A helical phenylalanine near the N-terminus marked the binding site on Ferrous iron transport protein A from a Bacillota bacterium, the target of this antibody Fv design. The sequence used may be a single domain of that protein. All structures below were computational predictions, and every outcome was calculated from the modelled interface rather than measured.

Target sequence: MPLPFAPIGKQLRIVKIRGEEKNNKHLAALGLVPGESILLMSEQNGAVVINVKESRLGLDRAVSMGIEVVVIA

Starting Fv: VH: QVQLVESGGGVVQPGRSLRLSCAASGFTFSSYHMHWVRQAPGKGLEWVAVISYDGATQYYADSVKGRFTISRDNSKNTLYLQMNSLRAEDTAVYYCARELIDNGIPLNYFDIWGQGTMVTVSS VL: DIQMTQSPSTLSASVGDRVTITCRASQSIETELAWYQQKPGKAPKLLIYKASTLYSGVPLRFSGSGSGTEFTLTISSLQPDDFATYYCQQYAGDPTFGQGTKVEIK

Folding the sequences together gives this model.
Amino acid sequence: MPLPFAPIGKQLRIVKIRGEEKNNKHLAALGLVPGESILLMSEQNGAVVINVKESRLGLDRAVSMGIEVVVIA
Amino acid sequence: QVQLVESGGGVVQPGRSLRLSCAASGFTFSSYHMHWVRQAPGKGLEWVAVISYDGATQYYADSVKGRFTISRDNSKNTLYLQMNSLRAEDTAVYYCARELIDNGIPLNYFDIWGQGTMVTVSS
Amino acid sequence: DIQMTQSPSTLSASVGDRVTITCRASQSIETELAWYQQKPGKAPKLLIYKASTLYSGVPLRFSGSGSGTEFTLTISSLQPDDFATYYCQQYAGDPTFGQGTKVEIK
């Protein structure tokens, strides 16, 4: 399930990240890797705000649609 | 009265294309994520695709990726499914379904369904 | 994908019976589970979501319970209108449905 379609306020686990290798390296530097837990805080037009490791992060639609998640809590 | 009505089903040969429509009424269509769900004769339910409320994002089941395209026209309150390269295993009743919103949060459950349109893919 | 397994496949019961249908997930889905009722030739109807929340307009004889990997739908006193096929559906990941449980009159 791509991140913009996931439920707001639920704890999510990243199962896959799709996209260009250089962009995936930037996401990894921000702590966004498969197995990482995140919280979806808001969604608008495919853009999201998430919490990861106590940090709040804004992701545009192209990035967020490449992050596949599953609900864990 | 909230209502979804599918149309465009029929009998087609393998490899052909078909376009389904779903007319929505009785609710603010542009506020809801919309889905297609199918059911082969005598079988269970299979999720096919979702499109966001504004049409900006789409996601597909692996079985239909690259062959099916979900779209919507919010000015006409209509959802579409373009089905290309049809296969025998695509034979099913196709339902359009509205995603439940609970306390302002979209949940990937389906609270309103159309009555479905039959697609038969056979030689 | 998360696989959903329902049991039994078919269930025979009499009006007034307590009916229990089970759904098992291949991994934890917490409470991200819905139940649907479908009658022959008709679209599914939502009964329960979030494992135990009754959808608006659904009779109180329907209830859901469970979390993690094991879930139940219970009909406390079966009515003639309840002969149908029942499906569970998870949304913790990409939506997937159970195979269905057909409830038949004895």

Binder residues carry the prefix H: or L: for the heavy or light chain, and target residues carry none. Numbering is sequential along each chain. Each variant was made from, and compared with, the baseline, meaning the best design up to that point.

In the starting model, the target's Phe5 lay against H:His33 of CDR-H1 and H:Val50, H:Ser52, H:Thr57 and H:Tyr59 of CDR-H2, while H:Asn108 of CDR-H3 hydrogen-bonded to its backbone. CDR-H2 also reached Asn45, Arg61 and Met65. The light chain covered Met1, Pro7 and the C-terminal strand, where L:Ala92 formed a backbone-to-backbone hydrogen bond with Val71. Nearby, L:Glu30 and L:Glu32 formed salt bridges with Lys10.

H:A56F, in CDR-H2, left computed binding essentially unchanged. The alanine had rested against Arg61, and the phenylalanine did the same. The larger ring found no additional partner, which suggested that the position had room for bulk but little use for it.

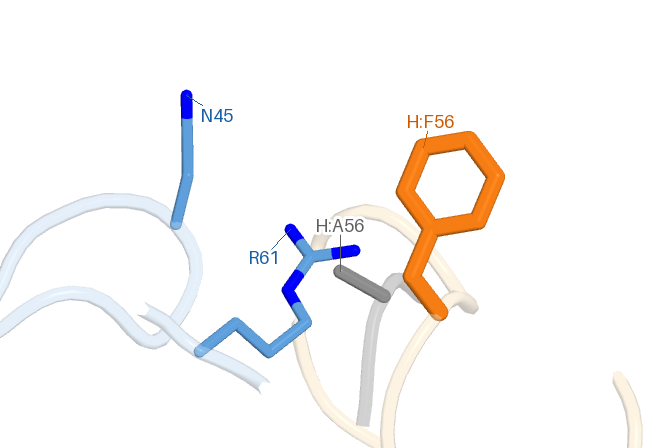
H:A56F is shown with Asn45 and Arg61, with the old side chain in gray, the new one in orange and target residues in blue. Each close-up shows one of several predicted models, with close polar atoms joined by dashes; the text goes by what most predictions agree on, which may be fewer bonds.

H:N108I, in CDR-H3, performed on a par with the baseline in silico. The isoleucine gave up the hydrogen bond to the Phe5 backbone and leaned on Met1 instead. Elsewhere, L:Ala92 gained packing against Val71, H:Ser52 left Phe5, and H:Tyr53 lost its bond to the Asn45 backbone. The added nonpolar contact may have roughly offset these losses.

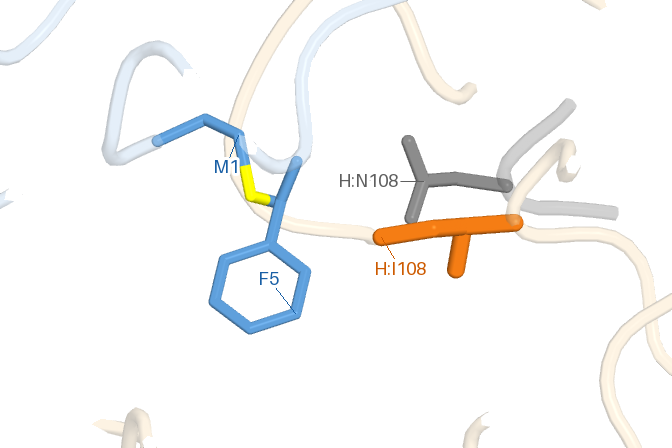
H:N108I is shown beside target residues Met1 and Phe5.

L:E30Q, in CDR-L1, produced neither a predicted gain nor a loss. The glutamate had paired with Lys10 and touched Ala73, whereas the neutral glutamine lay against Ile72 and hydrogen-bonded to its backbone. L:Tyr91 also lost contact with Pro7. The salt bridge from this position therefore appeared replaceable, perhaps because L:Glu32 also served Lys10.

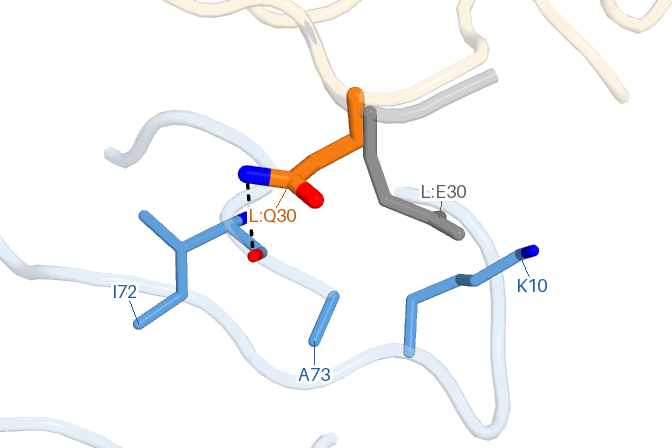
L:E30Q is shown with Lys10, Ile72 and Ala73 of the target.

With L:Y91L, in CDR-L3, computed binding held steady. The tyrosine had packed against Pro7, while the shorter leucine only grazed Val71. Aromatic rings often stack well on proline, but this pairing seemed to contribute little.

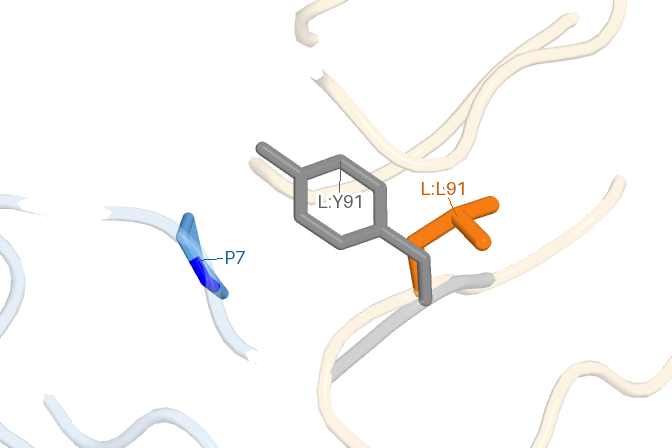
L:Y91L is shown next to the target's Pro7.

H:T57D, in CDR-H2, made no appreciable difference in silico. The aspartate kept the threonine's contacts with Phe5, Arg61 and Met65 and added a salt bridge to Arg61. The cost of stripping water from a carboxylate beside phenylalanine and methionine may have cancelled the benefit of the ion pair.

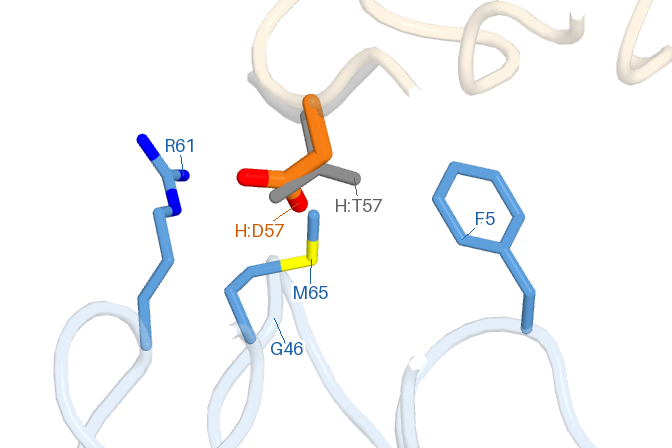
H:T57D is shown among Phe5, Gly46, Arg61 and Met65.

H:S52W, also in CDR-H2, caused a large predicted loss. The small serine had sat directly against Phe5, and with tryptophan in its place the complex could not be modelled with confidence. No new contacts could be assigned, although the likeliest explanation was that the indole did not fit in the space around Phe5.

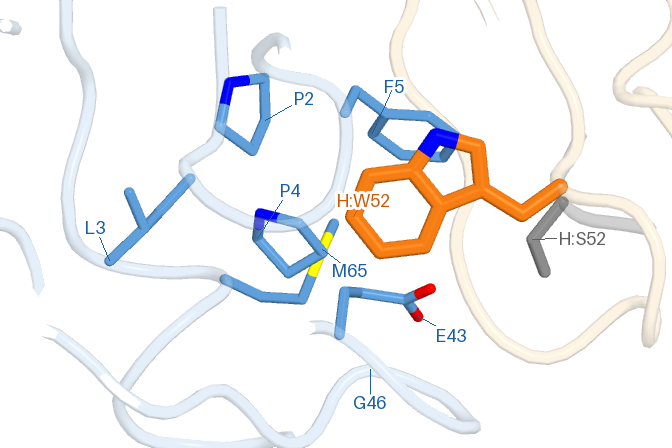
H:S52W, laid onto the earlier design's pose, is shown with nearby target residues including Pro4, Phe5, Glu43 and Met65.

L:G93D, in CDR-L3, underperformed in silico. The glycine had only brushed Met1 and Val70. The aspartate hydrogen-bonded to the Met1 backbone and packed against Val70, but L:Pro95 lost its contact with Met1. That loss, or the placement of a negative charge between Val70 and the already acidic L:Asp94, may have outweighed the new bond.

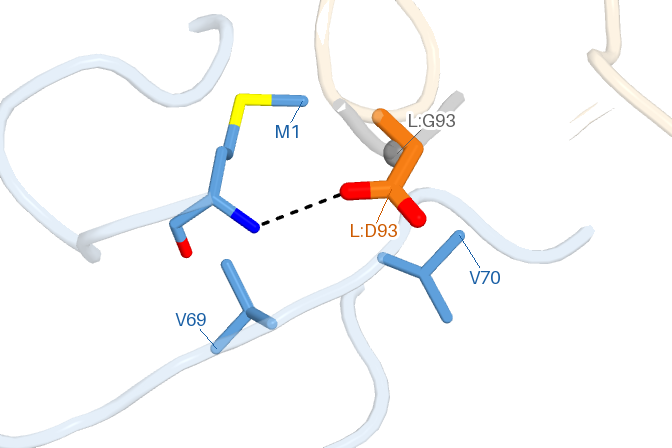
L:G93D is shown with target residues Met1, Val69 and Val70.

Computed binding stayed level after H:H33N, in CDR-H1. The histidine had packed against Phe5, which the asparagine scarcely reached, and H:Tyr53 picked up a hydrogen bond to Glu43. Either the histidine contact was minor or the new bond compensated for it.

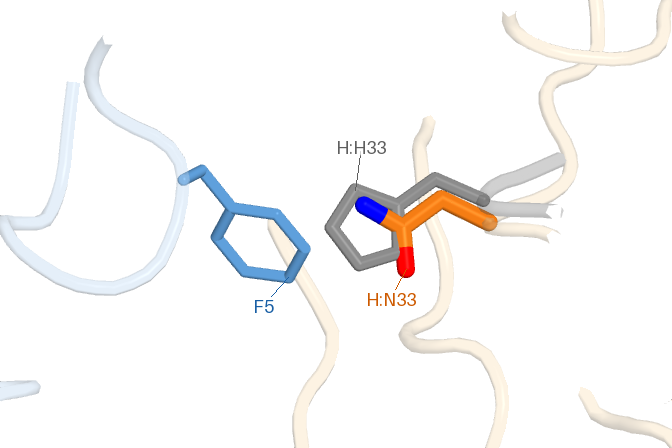
H:H33N is shown beside the target's Phe5.

H:D54N+H:P106T, spanning CDR-H2 and CDR-H3, brought computed binding down. At position 54, packing against Asn45 became a hydrogen bond to it, while the neighbouring H:Tyr53 lost its bond to the Asn45 backbone. At position 106, the proline's faint contact with Pro7 gave way to a threonine with no consistent partner. Removing the proline may have loosened CDR-H3, but the two replacements were not tested separately.

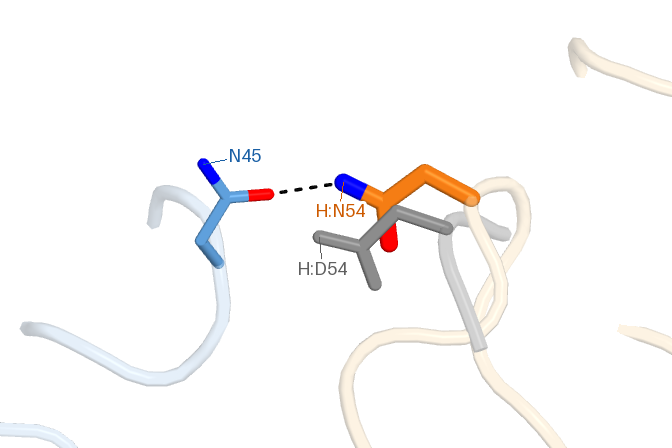
H:D54N is shown with the target's Asn45.

L:E30Y outperformed the starting design in silico and became the baseline. The tyrosine gave up the Lys10 salt bridge and lay across Ile72 and Ala73 at the target's C-terminus. Glutamine had also removed the charge and reached Ile72 without benefit, so the gain probably came from the broad aromatic surface covering these nonpolar residues.

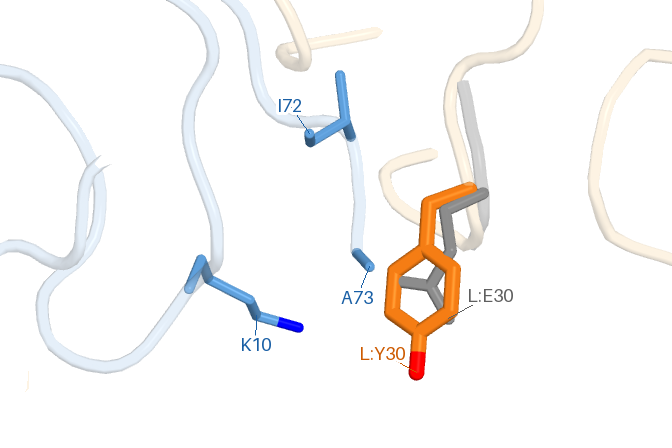
L:E30Y is shown with Lys10, Ile72 and Ala73.

L:E32W+L:G93F, in CDR-L1 and CDR-L3, resulted in a predicted loss. The tryptophan kept the glutamate's contact with Val71, bonded to its backbone and reached Ala73, but the remaining salt bridge to Lys10 disappeared. The phenylalanine packed against Val70, which the glycine had only skimmed, and CDR-H3 gained contacts with Pro7 and Met1. However, L:Tyr30 lost Ala73, and the backbone bond between L:Ala92 and Val71 broke. The two rings may have disturbed the fit along the strand, though neither could be blamed individually.

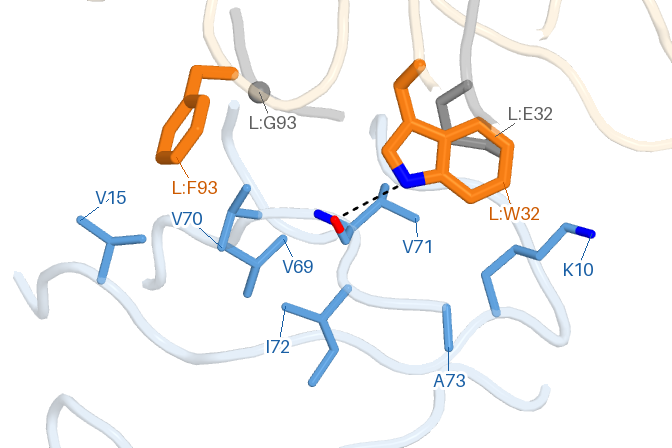
L:E32W+L:G93F is shown with target residues including Lys10 and the stretch from Val69 to Ala73.

H:V50I+L:G93H, in CDR-H2 and CDR-L3, matched the baseline in silico and was not retained. The isoleucine packed against Phe5 as the valine had. The histidine, unlike the glycine, packed against Val70 and hydrogen-bonded to Glu68 and the Met1 backbone. Position 93 could thus accommodate a sizeable polar side chain, at least in this pairing, although the added bonds brought no net benefit.

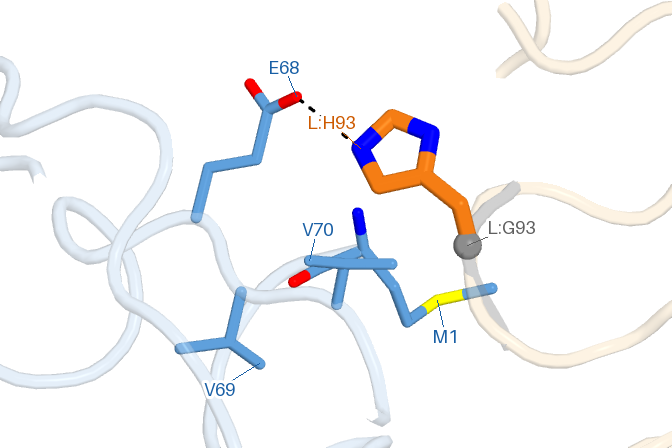
L:G93H is shown with Met1, Glu68, Val69 and Val70.

Computed binding fell sharply with L:G93P. Like the glycine, the proline made only marginal contact with Met1 and Val70, and L:Tyr30 shifted from Ala73 to Val71. These small changes did not account for the size of the loss. Proline restricts the backbone and lacks an amide hydrogen, so it may have strained CDR-L3 immediately beside L:Ala92.

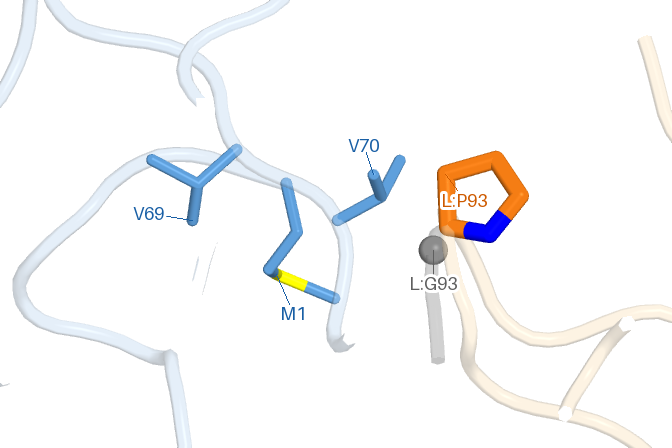
L:G93P is shown near Met1, Val69 and Val70.

L:G93F+L:D94S, both in CDR-L3, underperformed by a wide margin in silico. The phenylalanine again packed against Val70, while the serine lost the aspartate's hydrogen bond to the Met1 backbone and hardly touched that residue. Leaving Met1 with neither a bond nor packing from position 94 may have been costly. Phenylalanine at position 93 had now appeared in two unfavorable pairs, but its own effect was never isolated.

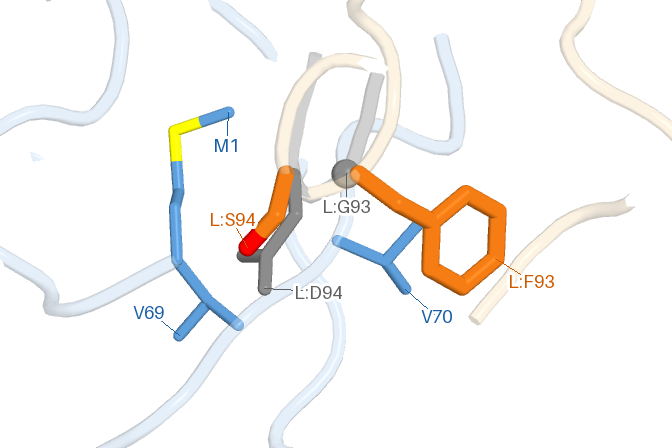
L:G93F+L:D94S is shown with Met1, Val69 and Val70.

H:T57L+L:D94I gave a predicted gain and was carried forward with L:E30Y as the new baseline. The leucine kept the threonine's contacts with Phe5, Arg61 and Met65 and extended to Pro4 and Gly46. The isoleucine exchanged the hydrogen bond to the Met1 backbone for packing against that residue. In addition, H:Tyr59 gained a hydrogen bond to Arg18, and H:Ile105 and H:Leu107 settled against Pro7, while H:Asp54 left Asn45 and H:Tyr59 left Met1. Both replacements put aliphatic side chains on largely nonpolar surface. This could explain why the pair helped where aspartate at 57 and the pair with serine at 94 had not, but the credit could not be divided.

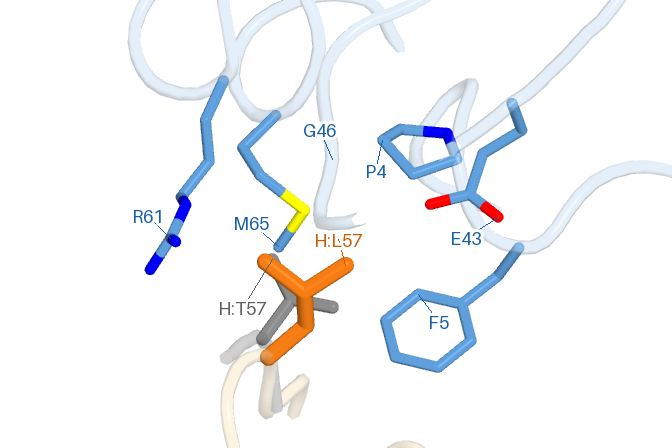
H:T57L is shown with target residues including Pro4, Phe5, Gly46, Arg61 and Met65.

Computed binding went up with H:Y109L, in CDR-H3, and the replacement was kept. Neither the tyrosine nor the leucine made a persistent contact with the target, so direct interactions did not explain the result. An indirect effect on the loop that presents H:Ile105 and H:Asn108 was possible.

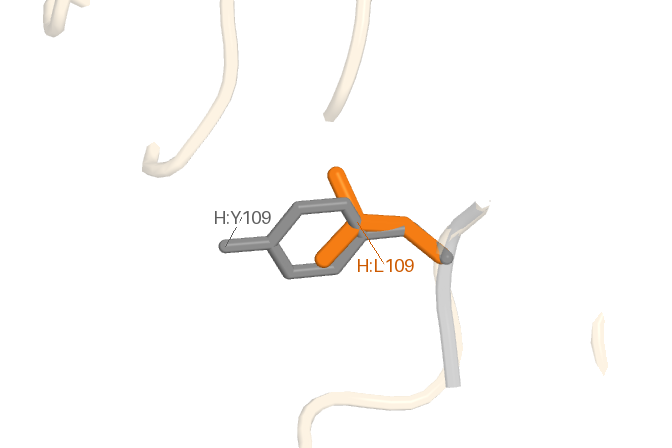
H:Y109L is shown with no target residue close enough to be drawn.

The best design overall was H:T57L+H:Y109L+L:E30Y+L:D94I. It showed a large predicted gain over the starting Fv, and its interface was modelled with confidence.

Final Fv: VH: QVQLVESGGGVVQPGRSLRLSCAASGFTFSSYHMHWVRQAPGKGLEWVAVISYDGALQYYADSVKGRFTISRDNSKNTLYLQMNSLRAEDTAVYYCARELIDNGIPLNLFDIWGQGTMVTVSS VL: DIQMTQSPSTLSASVGDRVTITCRASQSIYTELAWYQQKPGKAPKLLIYKASTLYSGVPLRFSGSGSGTEFTLTISSLQPDDFATYYCQQYAGIPTFGQGTKVEIK

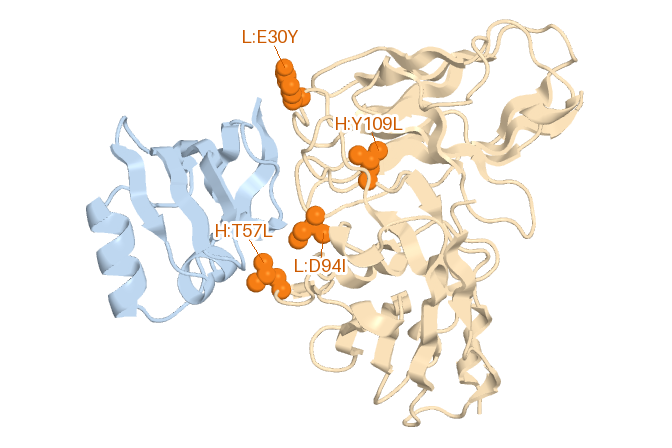
The whole final complex is shown with the target in pale blue, the binder in pale orange and the side chains that differ from the start as orange spheres.

Taken together, the predictions favored nonpolar coverage of the Phe5 helix and both ends of the target chain. Around Phe5, the preferred arrangement was a small residue at H:52, valine or isoleucine at H:50, and a leucine at H:57 spanning Pro4, Phe5, Arg61 and Met65. That leucine was favored together with an isoleucine at L:94 against Met1. An aromatic residue at L:30 suited Ile72 and Ala73, and leucine was preferred to tyrosine at H:109, away from the target. The best design also retained glycine at L:93, the L:Glu32 salt bridge to Lys10, and the hydrogen bonds from L:Ala92 and H:Asn108 to the backbones of Val71 and Phe5. The replacements tried at H:33, H:56, H:108 and L:91 were tolerated without benefit.

The predictions disfavored tryptophan at H:52 and proline or aspartate at L:93. They also disfavored the pairs containing phenylalanine at L:93 and the pair H:D54N+H:P106T. An added salt bridge or hydrogen bond was not enough by itself to raise computed binding at this site.